# Antibody Fv variants against a Microviridae nonstructural protein

Target, a nonstructural protein from unclassified Microviridae: MALLVFSVHDTKVGAYANPFFVRTRGEAVRSFSDACQDDSLPFKRHPGDYVLYLVGSWDETSGRIVGRETGPERVLGADEL

Starting Fv: VH: EVQLVQSGAEVKKPGASVKVSCKASGYTFTDYPIHWVRQAPGQGLEWIGGINLERDTQFYRRKFQGRVTMTADTSTSTVYMELSSLRSEDTAVYYCARVTEYSKNTLAYWGQGTLVTVSS VL: DVQVTQSPSSLSASVGDRVTITCRSSQSDKYPLLKITVSWYLHKPGKAPQLLIYEASNRASGVPDRFSGSGSGTDFTLTISSLQPEDFATYYCQQSLMFELTFGQGTKVEIK

Predicted structure:
Amino acid sequence: MALLVFSVHDTKVGAYANPFFVRTRGEAVRSFSDACQDDSLPFKRHPGDYVLYLVGSWDETSGRIVGRETGPERVLGADEL
Amino acid sequence: EVQLVQSGAEVKKPGASVKVSCKASGYTFTDYPIHWVRQAPGQGLEWIGGINLERDTQFYRRKFQGRVTMTADTSTSTVYMELSSLRSEDTAVYYCARVTEYSKNTLAYWGQGTLVTVSS
Amino acid sequence: DVQVTQSPSSLSASVGDRVTITCRSSQSDKYPLLKITVSWYLHKPGKAPQLLIYEASNRASGVPDRFSGSGSGTDFTLTISSLQPEDFATYYCQQSLMFELTFGQGTKVEIK
Repeated sequence: MALLVFSVHDTKVGAYANPFFVRTRGEAVRSFSDACQDDSLPFKRHPGDYVLYLVGSWDETSGRIVGRETGPERVLGADEL
Repeated sequence: EVQLVQSGAEVKKPGASVKVSCKASGYTFTDYPIHWVRQAPGQGLEWIGGINLERDTQFYRRKFQGRVTMTADTSTSTVYMELSSLRSEDTAVYYCARVTEYSKNTLAYWGQGTLVTVSS
Repeated sequence: DVQVTQSPSSLSASVGDRVTITCRSSQSDKYPLLKITVSWYLHKPGKAPQLLIYEASNRASGVPDRFSGSGSGTDFTLTISSLQPEDFATYYCQQSLMFELTFGQGTKVEIK
């Protein structure tokens, strides 16, 4: 079984937030989209600053977290919602 | 040894501006953000904002947006925080702080603090 | 806006007492992508704050093992297992949300 590993990049800080693990890209996009609709979160106030990235995978058979050879893949900006 | 050394105490009148410096040493200056935190007399710690030195970008608490400017001079490894339109409630000790090696949201190394007094 | 609430606001205790300070975030924990965690700081008058605990439960370098942190979800606890005279200070919890930092109001610990 493998999980996909995602993180939100904060472009002002220049860093990726703590990663989260889901089974599908669609789950990550839905979770990010739901958070972006919450007025109490900075994603809605500063949508240009936050971008969802796919950063790798978790392989529970081997116990390895594996990064992407080409680096993080841009998925969706908060400003696209 | 990581060190953050701040400029000396300031006395200002309402409406003026203050610029506090924070000189860093003992590490690669641009590798870690610098945050600013203040404490007014009898009050708790209050985060003001920070600067990412690698990207030269700033992130400010909403309360201070429009009144605070953070800049850096990489040739002297110094960060500056300027607070404008000062009011008596801006009287506080101002700290610069560097994050840990493993987290950009936890403040491990602190400057000695700079007292800014705003009085008429 | 996220708020962080500490309890109690102050307390008096004797040397050797077990002291517990709590910290609660107003941030919803329903978003898995936004894990809530806290750091704890000690602050004495005239000195810079000192990091005690990061990521809820990890002691910073040089911090005595009488200090421990725990918690998950929105609720976190700092425990001092046997209060010492040098532990008179104000304690702050601090949360981040996408690198924006929020401090609690502080808990003043006074030695009886």

The site has two adjoining parts. Target residues Val8 to Phe20, in strands and loops, meet both antibody chains, while a region of helices and loops from Ser31 to Phe43 faces VL. Binder residues carry a VH or VL prefix, and numbering runs sequentially along each chain rather than by an antibody scheme.

All structures are modeled, and every binding verdict is a prediction drawn from them, not a measurement.

## VH Thr57Gln

VH Thr57, in CDR-H2, rests against target Lys12 and hydrogen-bonds to its backbone. The predicted verdict on glutamine: neutral.

The longer side chain bonds to the backbone of target Gly14 instead, apparently an even trade. The starting design remains the current lead.

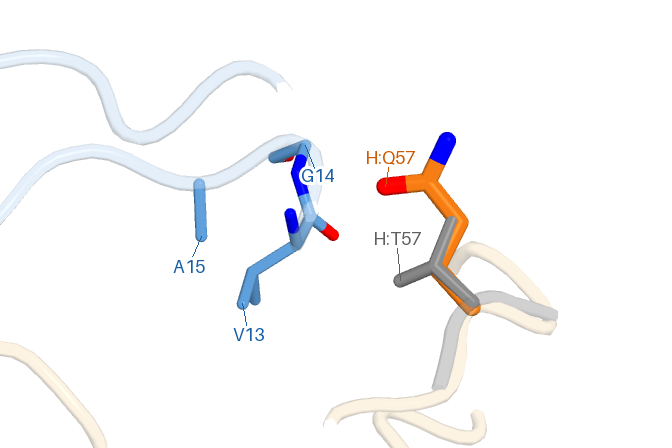
VH Thr57Gln near target Val13, Gly14 and Ala15, with the old side chain overlaid in gray, the new one orange and the target blue. In every panel, a dashed line is a polar contact in that particular model; the text follows the consensus of the predictions, so the two can differ.

## VH Glu101Pro

Proline replaces VH Glu101, a CDR-H3 residue with no lasting target contact. This mutant is expected to keep about the affinity of the current lead.

Proline also stays clear of the target, which may be why losing the charge matters little. Glutamate stays.

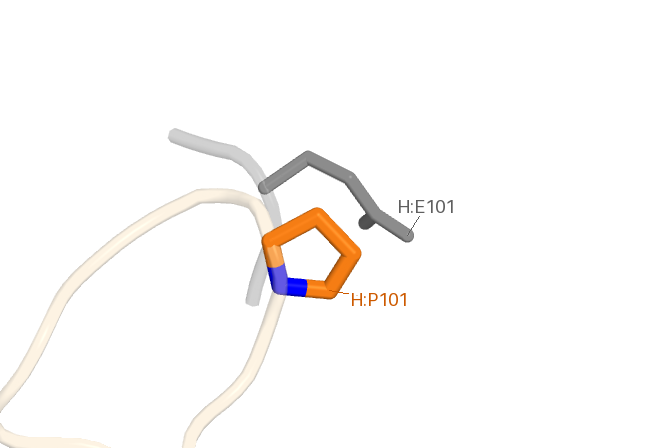
VH Glu101Pro, with no target residue close enough to draw.

## VH Arg55Val

VH Arg55, in CDR-H2, only grazes target Thr11 and Gly14. I'd call valine here neutral for predicted binding.

It brushes target Thr11 and Lys12 just as lightly, so neither side chain seems to contribute much. The replacement is set aside.

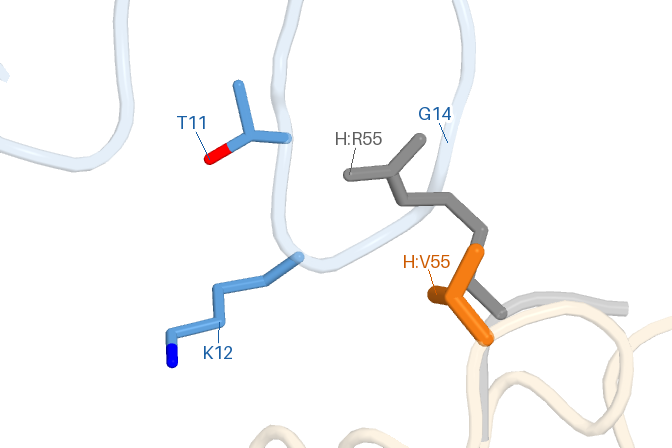
VH Arg55Val beside target Thr11, Lys12 and Gly14.

## VL Met98Lys

VL Met98, in CDR-L3, nestles among target Val8, Ala17, Pro42, Phe43 and Tyr50. In the modeled complex, lysine is a strongly affinity-reducing change.

The mutant has no reliable pose, so its contacts are unknown. Burying a charge in this largely hydrophobic pocket is probably costly. Methionine stays.

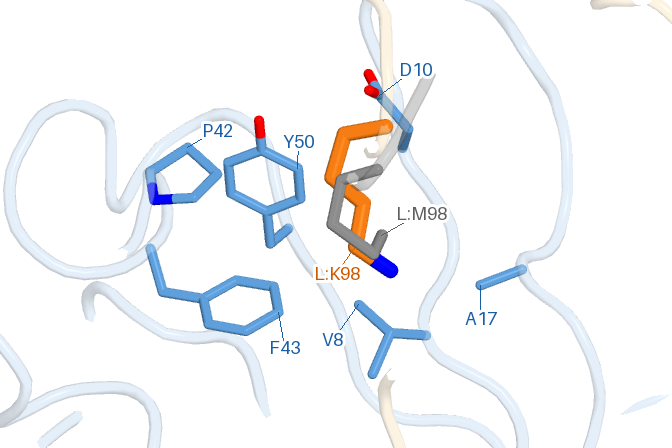
VL Met98Lys with target Val8, Ala17, Pro42, Phe43 and Tyr50.

## VL Leu33Ile

VL Leu33, in CDR-L1, contacts target Phe20, Ser31, Phe32 and Phe43. Isoleucine is predicted to leave complex formation essentially unaffected.

Of those contacts it keeps only Phe20 and Phe32, suggesting that a similarly sized hydrophobe against these rings suffices. The current lead keeps leucine.

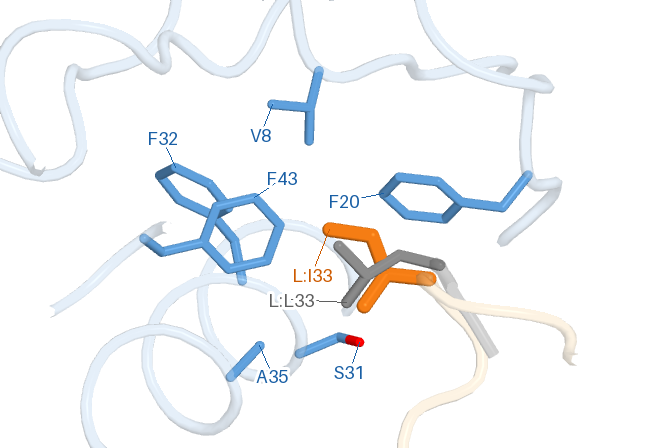
VL Leu33Ile among target Phe20, Ser31, Phe32 and Phe43.

## VL Leu97Phe

VL Leu97, in CDR-L3, lies against target Leu41 and Pro42. The computed verdict on phenylalanine: neutral.

The ring keeps both contacts and reaches target Phe43, but VL Leu34 loses touch with target Leu41. The two effects may cancel, and leucine stays.

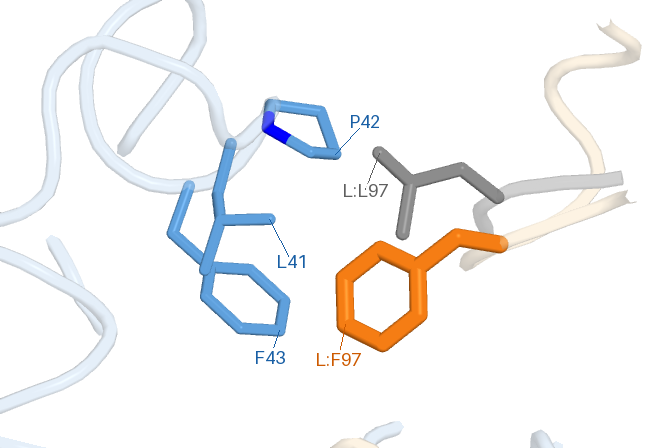
VL Leu97Phe beside target Leu41, Pro42 and Phe43.

## VL Glu100Arg

VL Glu100, in CDR-L3, only skims target Pro42 and Tyr50. The arginine mutant is expected to gain affinity.

Arginine forms a salt bridge with target Asp10. Reversing the charge likely helps by giving that carboxylate a partner in place of another acid. This mutant becomes the current lead.

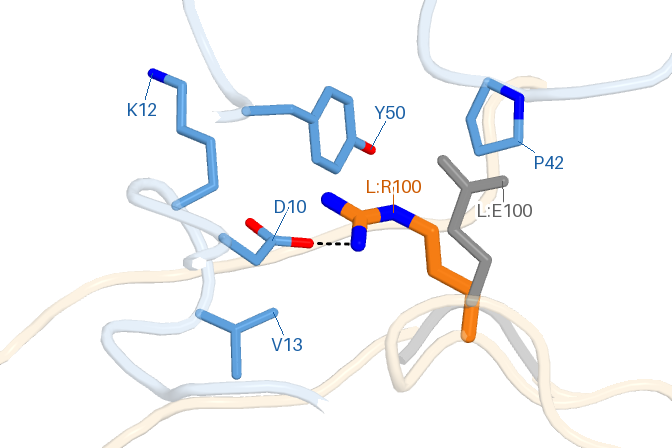
VL Glu100Arg with target Asp10, Pro42 and Tyr50.

## VL Tyr31Phe

VL Tyr31, in CDR-L1, sits against target Asp34, Ala35, Asp38 and Leu41, and hydrogen-bonds to Asp38. I'd call phenylalanine a loser for predicted binding.

The ring keeps its neighbors, but without the hydroxyl the hydrogen bond is gone, which probably explains the loss. Tyrosine stays.

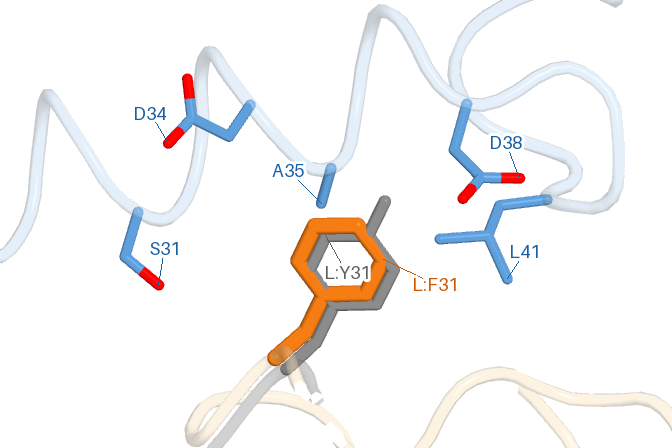
VL Tyr31Phe against target Asp34, Ala35, Asp38 and Leu41.

## VH Thr57Lys

Lysine replaces VH Thr57, which touches target Lys12 and bonds to its backbone. In the modeled complex, this is a strongly affinity-enhancing change.

Lysine gives up that bond and lies along target Lys12 and Val13, while VH Asn52 stops packing against Val13. Its long aliphatic stem may cover this loop better than threonine or glutamine can, though the contacts hardly explain so large a gain. It joins VL Glu100Arg in the current lead.

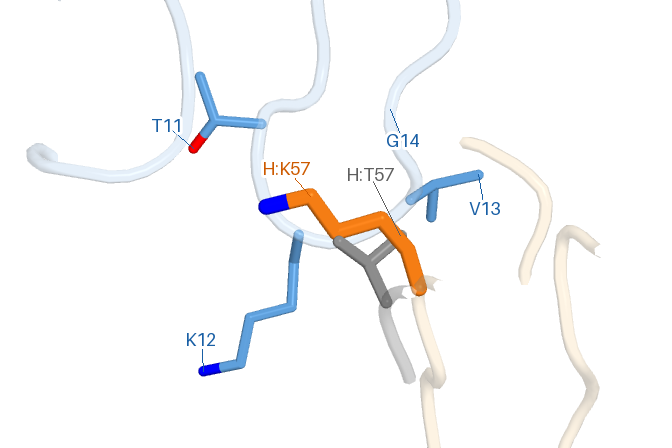
VH Thr57Lys along target Thr11, Lys12, Val13 and Gly14.

## VL Phe99Trp

VL Phe99, in CDR-L3, covers target Asp10, Val13, Ala15, Tyr16 and Ala17. Tryptophan is predicted to disfavor complex formation.

It touches only target Val13 and Ala15. VH Asn52 also loses a backbone hydrogen bond to target Gly14, and VH Lys57 no longer packs against target Lys12. The larger ring seems to fit poorly and disturb CDR-H2, and it is not kept.

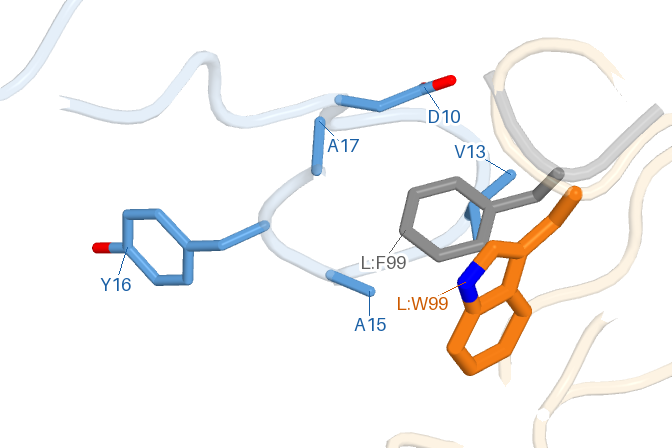
VL Phe99Trp with target Asp10, Val13, Ala15, Tyr16 and Ala17.

## VL Met98Tyr

In the current lead, VL Met98 contacts target Val8, Ala17, Phe43 and Tyr50. The predicted verdict on tyrosine: a loss.

Tyrosine keeps the same neighbors, while VL Pro32 gains contact with target Ser31 and VL Leu33 with target Ala35. These contacts do not explain the result; perhaps the pocket prefers a flexible, nonpolar side chain. Methionine stays.

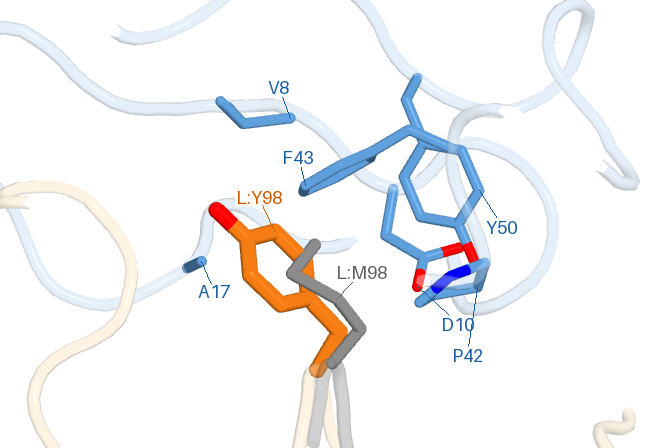
VL Met98Tyr among target Val8, Ala17, Phe43 and Tyr50.

## VH Pro33Phe

VH Pro33, in CDR-H1, makes no consistent contact with the target. The phenylalanine mutant is expected to gain affinity.

The ring reaches target Val13, probably burying more of that hydrophobic loop residue. The replacement is carried into the current lead.

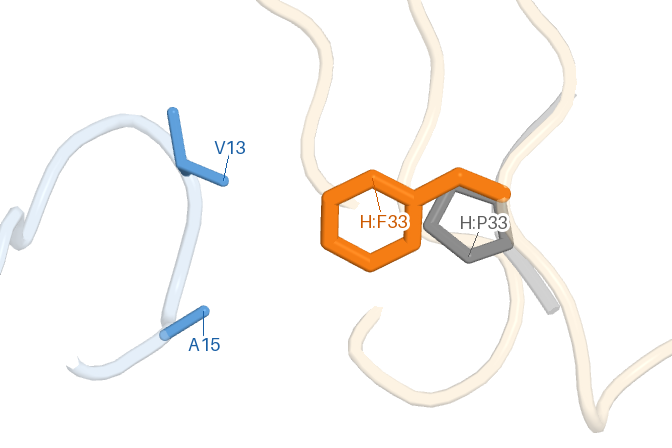
VH Pro33Phe near target Val13 and Ala15.

## VL Leu97Tyr

VL Leu97 now touches only target Pro42. I'd call tyrosine here a loser for predicted binding.

It contacts target Leu41, Pro42 and Phe43, as the neutral phenylalanine does, so contacts alone do not account for the loss. The hydroxyl may be poorly accommodated on this nonpolar patch, although the two rings are tested in different backgrounds. Leucine stays.

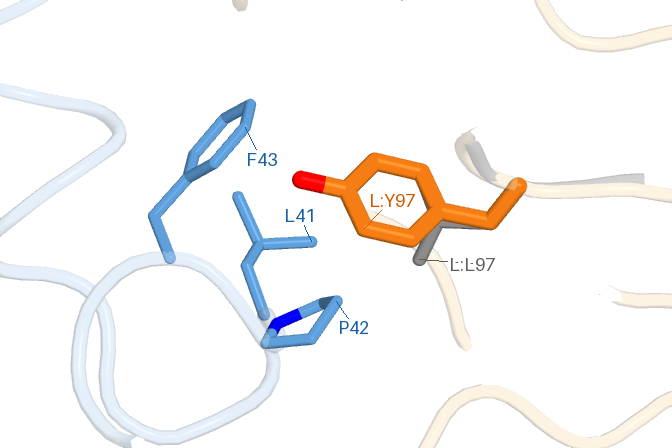
VL Leu97Tyr beside target Leu41, Pro42 and Phe43.

## VL Phe99Ala

Alanine replaces VL Phe99, whose ring spans target Asp10, Val13 and Ala15 through Ala17. In the modeled complex, this is a strongly affinity-reducing change.

Alanine reaches only target Val13, and VH Lys57 loses a hydrogen bond it makes in the current lead to the backbone of target Thr11. VH Lys104 picks up target Ala15 and bonds to the Tyr16 backbone, apparently too little to make up for the ring. Phenylalanine stays.

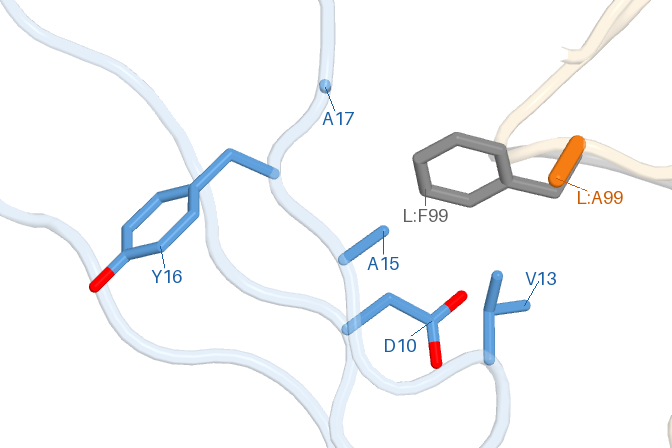
VL Phe99Ala with target Asp10, Val13, Ala15, Tyr16 and Ala17.

## VL Phe99Lys

Lysine replaces VL Phe99 over the same target patch, from Asp10 to Ala17. It is predicted to strongly disfavor complex formation.

Lysine touches target Val13 and hydrogen-bonds to the Tyr16 backbone, while the bond from VH Lys57 to target Thr11 is again lost. A slender, charged chain probably cannot cover this surface as a flat ring does. The current lead is unchanged.

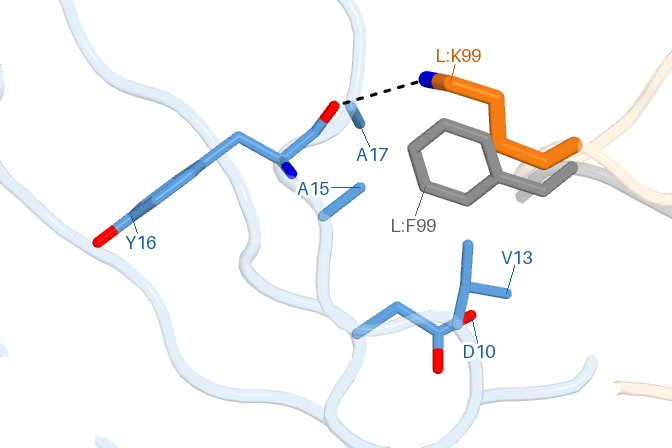
VL Phe99Lys with target Asp10, Val13, Ala15, Tyr16 and Ala17.

## VL Glu100Arg, VH Thr57Lys and VH Pro33Phe together

The best design of the series carries these three replacements. It is predicted to bind far better than the start, and its interface is modeled with confidence.

Final Fv: VH: EVQLVQSGAEVKKPGASVKVSCKASGYTFTDYFIHWVRQAPGQGLEWIGGINLERDKQFYRRKFQGRVTMTADTSTSTVYMELSSLRSEDTAVYYCARVTEYSKNTLAYWGQGTLVTVSS VL: DVQVTQSPSSLSASVGDRVTITCRSSQSDKYPLLKITVSWYLHKPGKAPQLLIYEASNRASGVPDRFSGSGSGTDFTLTISSLQPEDFATYYCQQSLMFRLTFGQGTKVEIK

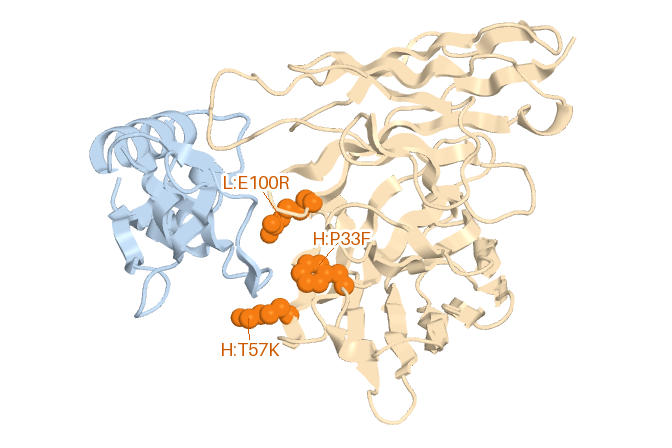
The whole final complex, with the target pale blue, the binder pale orange and the side chains that differ from the start as orange spheres.

## What the target wants from a binder

The predictions favor a well-fitted hydrophobic center in CDR-L3, with flexible VL Met98 among target Val8, Ala17, Phe43 and Tyr50, and the ring of VL Phe99 across the patch from Asp10 to Ala17. Beside it, they favor arginine at VL 100 to pair with target Asp10. On the target loop around Val13, they favor an aromatic ring at VH 33 and the long side chain of lysine at VH 57.

On the helical side, the models prefer tyrosine at VL 31, whose hydroxyl bonds to target Asp38. Nonpolar side chains have some latitude here: leucine or isoleucine at VL 33, and leucine or phenylalanine at VL 97. The replacements tried at VH 55 and VH 101 make little predicted difference.

The predictions argue most strongly against lysine at VL 98 or VL 99 and alanine at VL 99. They also disfavor tryptophan at VL 99, tyrosine at VL 97 or VL 98, and removing the hydroxyl of VL Tyr31.